Designing a nanobody against Protein HMF1

A tryptophan, the only one in the target sequence, lay at one edge of the site on Protein HMF1 that this nanobody was designed to cover. It belonged to a helical surface of alanines and charged residues, bordered by loops. All structures and binding effects described here were computed estimates, and only experiments could confirm them.

Target sequence: MSATPVFTKNAAPPAGPYSQAIKTPTTIYCSGQIPCDAEGNLVEGTIQEKTAACIANLKAVLEEAGSGIEKVVKVNAFLTDMANFAAMNEEYAKWFVHKPARSCVAVKQLPKGVDVEIECIALP

Starting nanobody: QVQLVESGGGSVQAGGSLRLSCVASGDVFKYYVMGWFRQAPGKEREGVAALRRRDGSTYYADSVKGRFTVSLDNAKNTVYLQMNSLKPEDTALYYCAAGFFLKGGTVSRIRVAYWGQGTQVTVSA

Numbering ran sequentially along each chain, without an antibody numbering scheme. At the start, the binder's CDR1 loop met the target near Trp95, CDR2 lay by target Glu49, and CDR3 spanned the target's loops and the helix carrying Ala56. Each candidate was made by replacing binder residues in the reference, the best design up to that point.

1. K30Y, Y32R and R52K left the predicted hold on the target far looser than the starting design's. Binder Lys30 had lain against target Lys94 and Trp95, Tyr32 had hydrogen-bonded to target Glu91, and Arg52 had formed a salt bridge with target Glu49. The candidate could not be placed reliably, so its new contacts were unknown and no single replacement could be blamed.

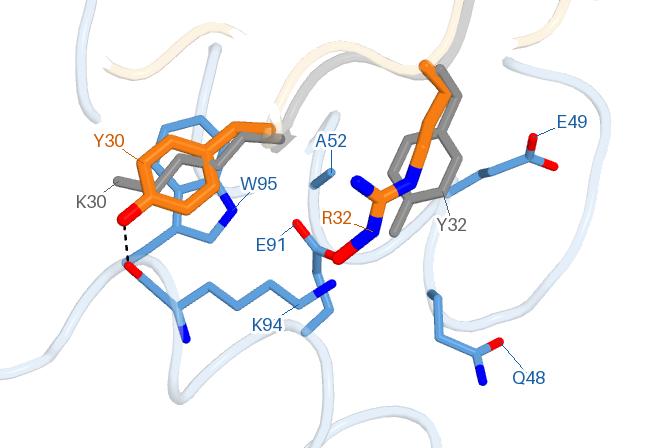
Y32R and K30Y near target Glu49, Glu91, Lys94 and Trp95, with old side chains gray, new ones orange and target residues blue. In every panel, a dashed line is a polar contact in that particular model; the text counts only contacts that most of the models share.

2. With A113F in place, the binder was predicted to outperform the reference. In CDR3, Ala113 had made no lasting contact, whereas the phenylalanine rested on target Ala56. The larger ring probably covered a nonpolar surface that alanine could not reach. Binder Phe101 also gained contact with target Glu44, while binder Phe29 lost target Lys94. A113F was carried forward in the new reference.

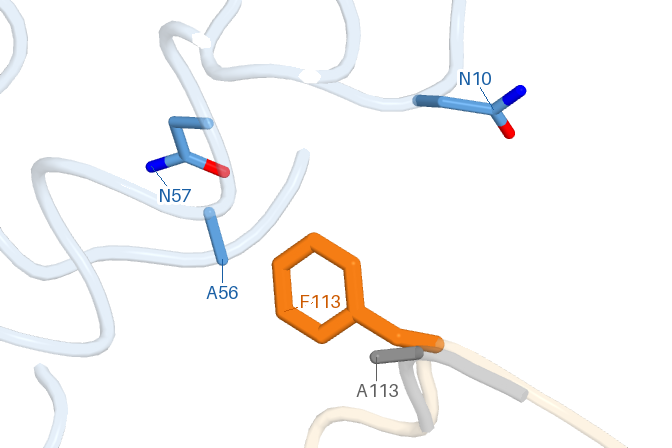
A113F beside target Asn10, Ala56 and Asn57.

3. Y31R, L102Y and F113I in the binder: likely a far poorer binder than the reference. Binder Tyr31 had touched target Ala56 and Trp95, Leu102 had nestled against target Asp37, Asn41 and Val43, and Phe113 had covered target Ala56. No dependable binding arrangement emerged, perhaps because close-fitting side chains changed shape together.

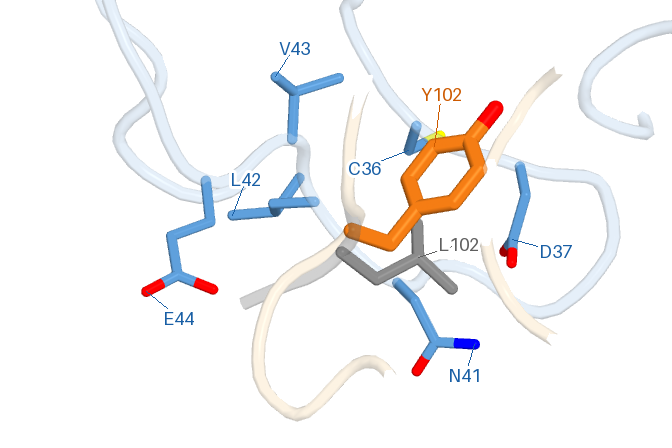
L102Y beside target Asp37, Asn41 and Val43.

4. Against the target, F100V, G104R and F113S made for a much worse binder in the prediction. Binder Phe100 had covered target Val43, Ala52 and Ala53, while Gly104 had no regular partner. The candidate's placement was uncertain, but removing the rings at 100 and 113 plausibly uncovered the target's nonpolar patch.

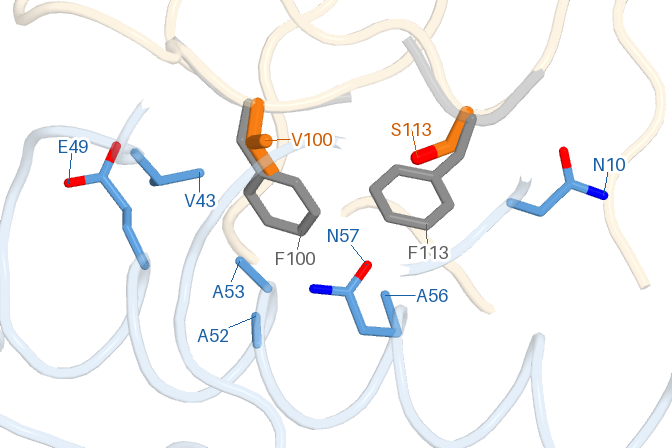
F100V and F113S overlaid on the reference pose, near target Val43, Ala52, Ala53 and Ala56.

5. Y31M, Y32M and Y114R left the modelled hold far looser. Binder Met31 only grazed target Ala56 and Trp95. Met32 kept contact with target Glu49 but lost the tyrosine's hydrogen bonds to target Glu91 and Lys94. Arg114 put positive charge near target Lys59, where tyrosine had made a hydrogen bond. Poorer packing and charge repulsion apparently outweighed the gains, which included a salt bridge from binder Asp27 to that lysine.

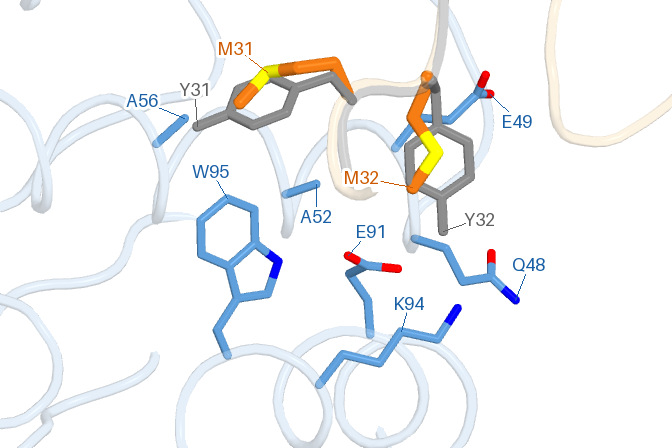
Y32M and Y31M among target Glu49, Ala56, Glu91, Lys94 and Trp95.

6. With F101S, G105R and F113Y in place, the binder was expected to underperform the reference by a wide margin. Binder Ser101 kept the backbone hydrogen bond to target Glu44 but lost the ring's packing, and binder Arg52 and Lys103 also lost contact with that glutamate. Yet Arg105 formed a salt bridge to it, and Tyr113 stayed on target Ala56 while adding a hydrogen bond to target Asn57. These mixed changes did not readily explain so large a drop.

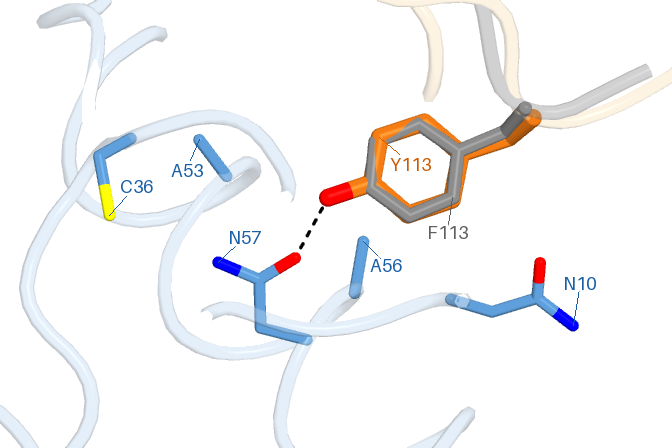
F113Y beside target Ala53, Ala56 and Asn57.

7. K30T, K103R and R111S in the binder: likely much poorer than the reference. Binder Lys30 had hydrogen-bonded to the backbone of target Lys94, Lys103 had paired backbone to backbone with target Leu42, and Arg111 had reached target Asn10 and Asp37. The shorter threonine and serine may have lacked the reach, though no trustworthy complex was available to show it.

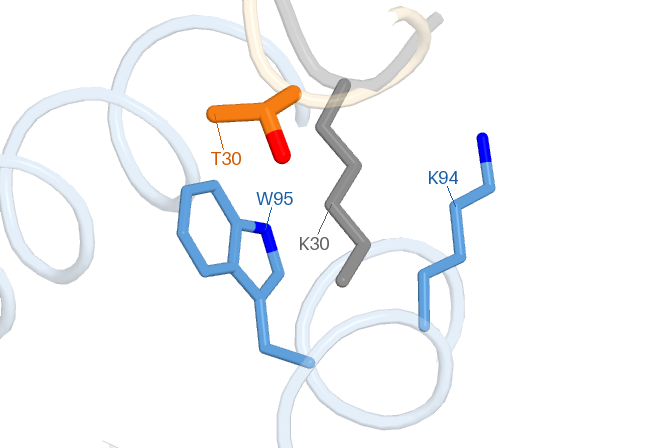
K30T beside target Lys94 and Trp95.

8. Against the target, L102S alone made for a far worse predicted binder. Leucine had fitted against target Asp37, Asn41 and Val43, and with serine the nanobody had no well-defined placement. This isolated change suggested that the target loop needed nonpolar bulk from binder position 102, which a small polar side chain could not supply.

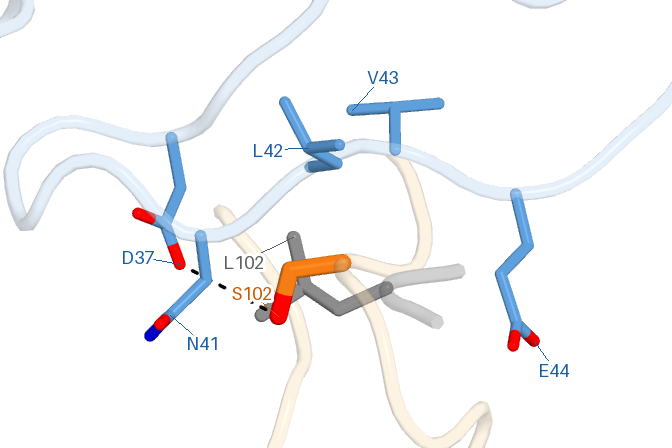
L102S beside target Asp37, Asn41 and Val43.

9. F100Y, R111E and F113Y left the computed hold far looser. The complex was too uncertain to read new contacts from. Tyrosine added a hydroxyl to each binder ring that had covered the target's alanines, and glutamate brought negative charge to a position that had touched target Asp37. Either burial of a polar group or repulsion could have contributed.

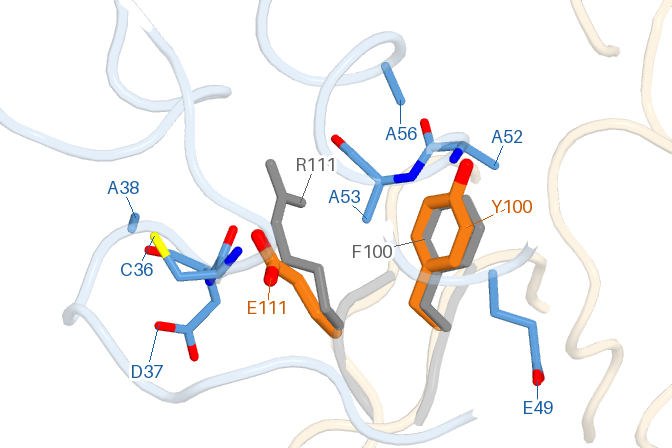
F100Y and R111E overlaid on the reference pose, near target Asp37, Ala52, Ala53 and Ala56.

10. With R54Q, L102R and Y114D in place, the binder fell far short of the reference in the prediction. Binder Arg54 had leaned on target Thr46, and Tyr114 had hydrogen-bonded to target Lys59. No reliable pose was found. Given the serine result, losing binder Leu102 beside target Val43 was a reasonable suspect, although it was not isolated here.

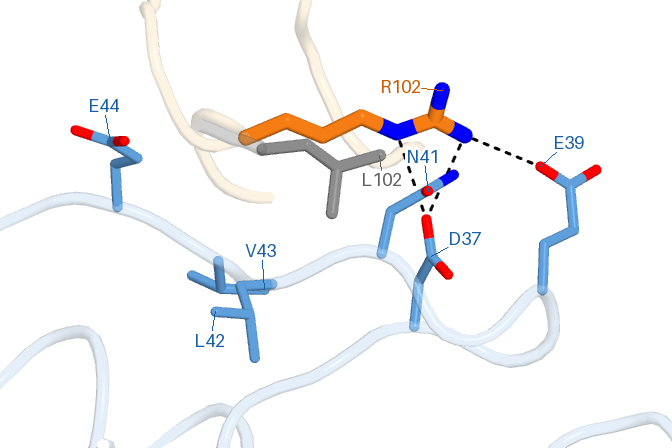
L102R beside target Asp37, Asn41 and Val43.

11. Y31S, F100G and K103Y in the binder: likely far poorer than the reference. The first two removed the rings that had met target Trp95 and the alanine patch, and the third exchanged the lysine lying along target Leu42 and Glu44. The binding geometry remained unresolved, and lost nonpolar surface was one plausible cause.

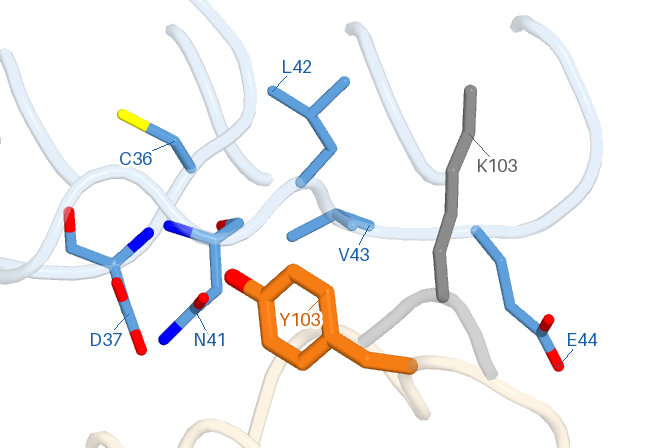
K103Y overlaid on the reference pose, near target Leu42, Val43 and Glu44.

12. Against the target, R111Q made for an essentially unchanged binder in the model. Arginine had hydrogen-bonded to the backbone of target Asn10. Glutamine instead bonded to the target's Cys36 backbone and Asn57, while keeping contact with target Asp37. One set of polar contacts seemed to substitute for another, with no need for positive charge. The reference was retained.

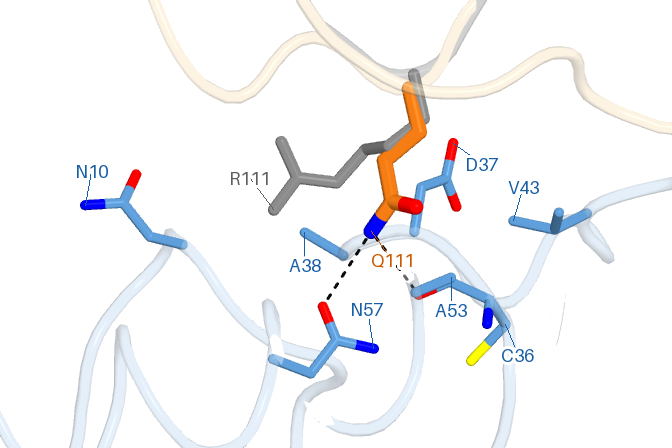
R111Q among target Asn10, Cys36, Asp37 and Asn57.

13. R52G left the predicted hold about as it was. Binder Arg52 had formed salt bridges with target Glu44 and Glu49, whereas glycine had no persistent contact, and binder Phe101 also lost its packing against Glu44. The bridges apparently contributed little overall, as can happen when water competes for surface charges. The replacement was not kept.

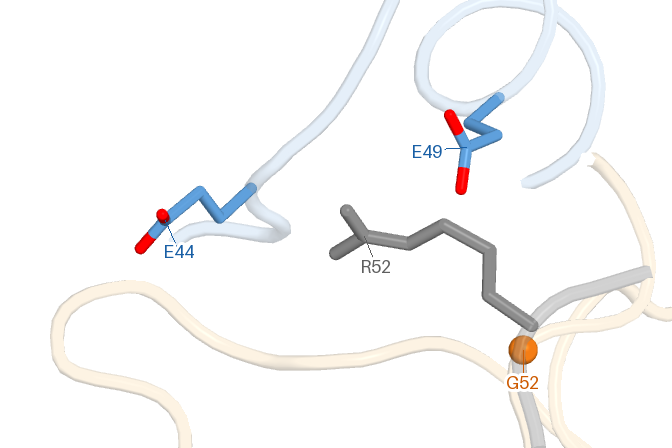
R52G beside target Glu44 and Glu49.

14. With K30N, K103R and F113L in place, the binder was predicted to underperform the reference badly. Binder Asn30 still touched target Trp95 but lost target Lys94. Arg103 kept the backbone bond to target Leu42 without the lysine's packing, and Leu113 scarcely reached target Ala56. Contact thinned at every replaced position, which probably added up to the decline.

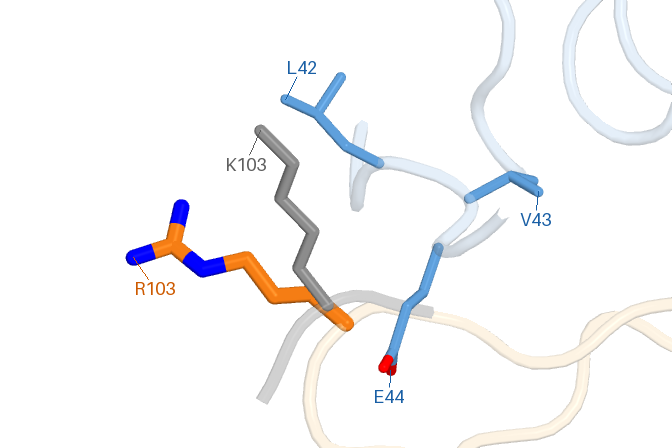
K103R beside target Leu42, Val43 and Glu44.

15. R54Y in the binder: likely on par with the reference. The CDR2 tyrosine kept the arginine's contact with target Thr46 and added target Glu49, while binder Arg52 and Phe101 lost side-chain contacts with target Glu44. Gains and losses may have cancelled, and the reference stayed the same.

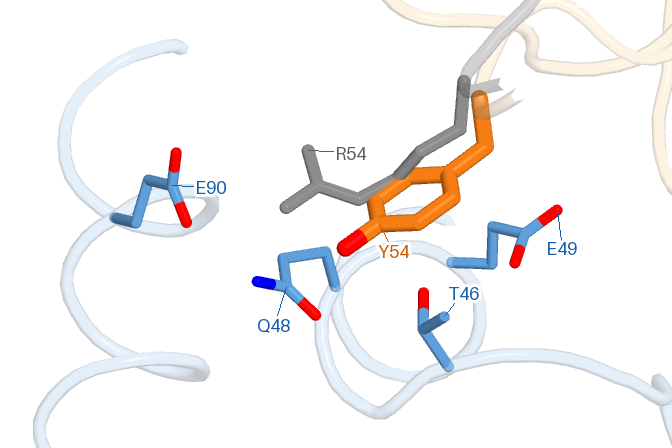
R54Y beside target Thr46 and Glu49.

16. Against the target, R54Y, F100W and Y114W made for a much worse computed binder, with no convincing placement. Since R54Y alone had been tolerated, suspicion fell on the tryptophans. One may have been too bulky over target Val43, Ala52 and Ala53, and the other removed the tyrosine hydroxyl available to target Lys59.

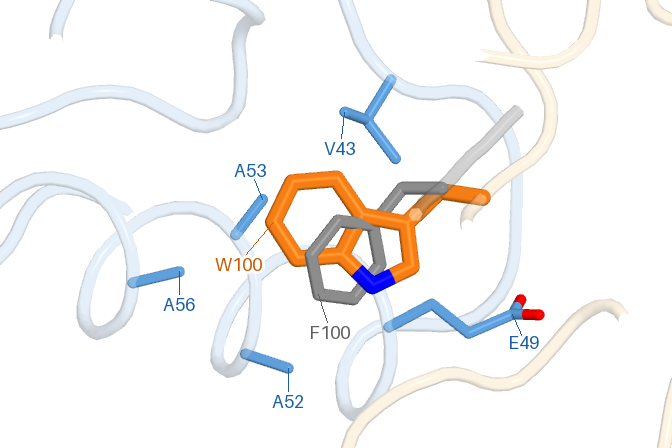
F100W beside target Val43, Ala52, Ala53 and Ala56.

17. R54T, F101L and R111Q left the predicted hold tighter than the reference's. Binder Thr54 traded contact with target Thr46 for packing and a hydrogen bond with target Glu49. Leu101 preserved the backbone bond to target Glu44 without the ring's packing, and Gln111 again bonded to target Cys36 and Asn57. Binder Phe29 regained target Lys94, while binder Arg52 lost its bridge to Glu44. Because R111Q alone had been neutral, the gain presumably involved the other replacements or the combination. All three entered the new reference.

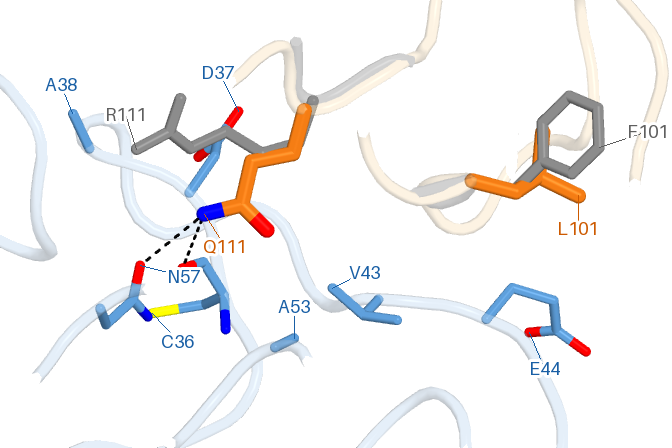
R111Q and F101L near target Cys36, Asp37, Glu44 and Asn57.

18. With T54S, F100I and L101N in place, the binder was expected to trail the new reference by far. Binder Thr54 had engaged target Glu49, Phe100 had spanned target Val43, Ala52, Ala53 and Ala56, and Leu101 had bonded to the backbone of target Glu44. The candidate could not be positioned with confidence. Isoleucine may have lacked the ring's breadth, but the effects could not be separated.

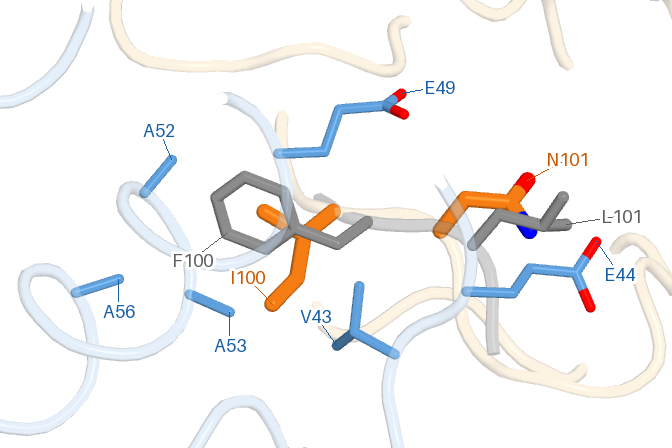
F100I and L101N near target Val43, Glu44, Ala52, Ala53 and Ala56.

The best design overall was candidate 17, carrying R54T, F101L, R111Q and A113F. It was predicted to bind far better than the starting nanobody, with a confidently modelled interface.

Final nanobody: QVQLVESGGGSVQAGGSLRLSCVASGDVFKYYVMGWFRQAPGKEREGVAALRRTDGSTYYADSVKGRFTVSLDNAKNTVYLQMNSLKPEDTALYYCAAGFLLKGGTVSRIQVFYWGQGTQVTVSA

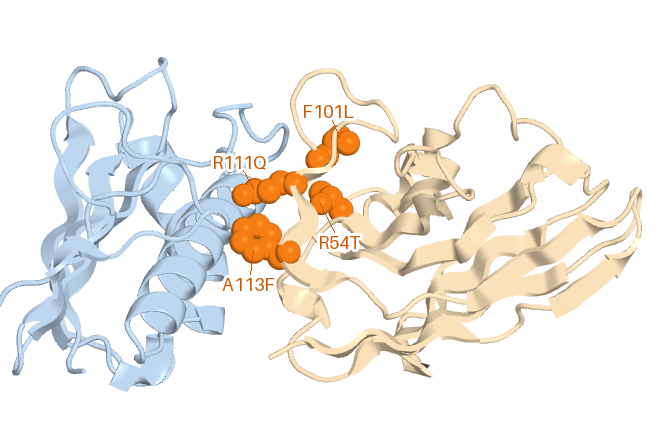
The whole final complex, with the target pale blue, the binder pale orange and side chains that differ from the start as orange spheres.

The predictions favored a binder that covered the target's nonpolar patch of Val43, Ala52, Ala53 and Ala56. The clearest evidence came from single replacements in the binder: phenylalanine at 113 helped, and leucine at 102, against the neighboring target loop, could not give way to serine. Phenylalanine at binder position 100 also appeared important, although it was only ever replaced alongside other residues.

Around that core, the favored design paired the backbones of binder Leu101 and Lys103 with target Glu44 and Leu42. It kept binder Lys30, Tyr31 and Tyr32 against the target's Glu91, Lys94 and Trp95, and binder Tyr114 at target Lys59, again on evidence from grouped replacements. Binder positions 52 and 54 were more forgiving, and 111 accepted arginine or glutamine as a hydrogen-bond donor. The predictions argued against shrinking or reshaping the central nonpolar side chains, placing like charges near target Lys59 or Asp37, and assuming that an added salt bridge meant a better binder.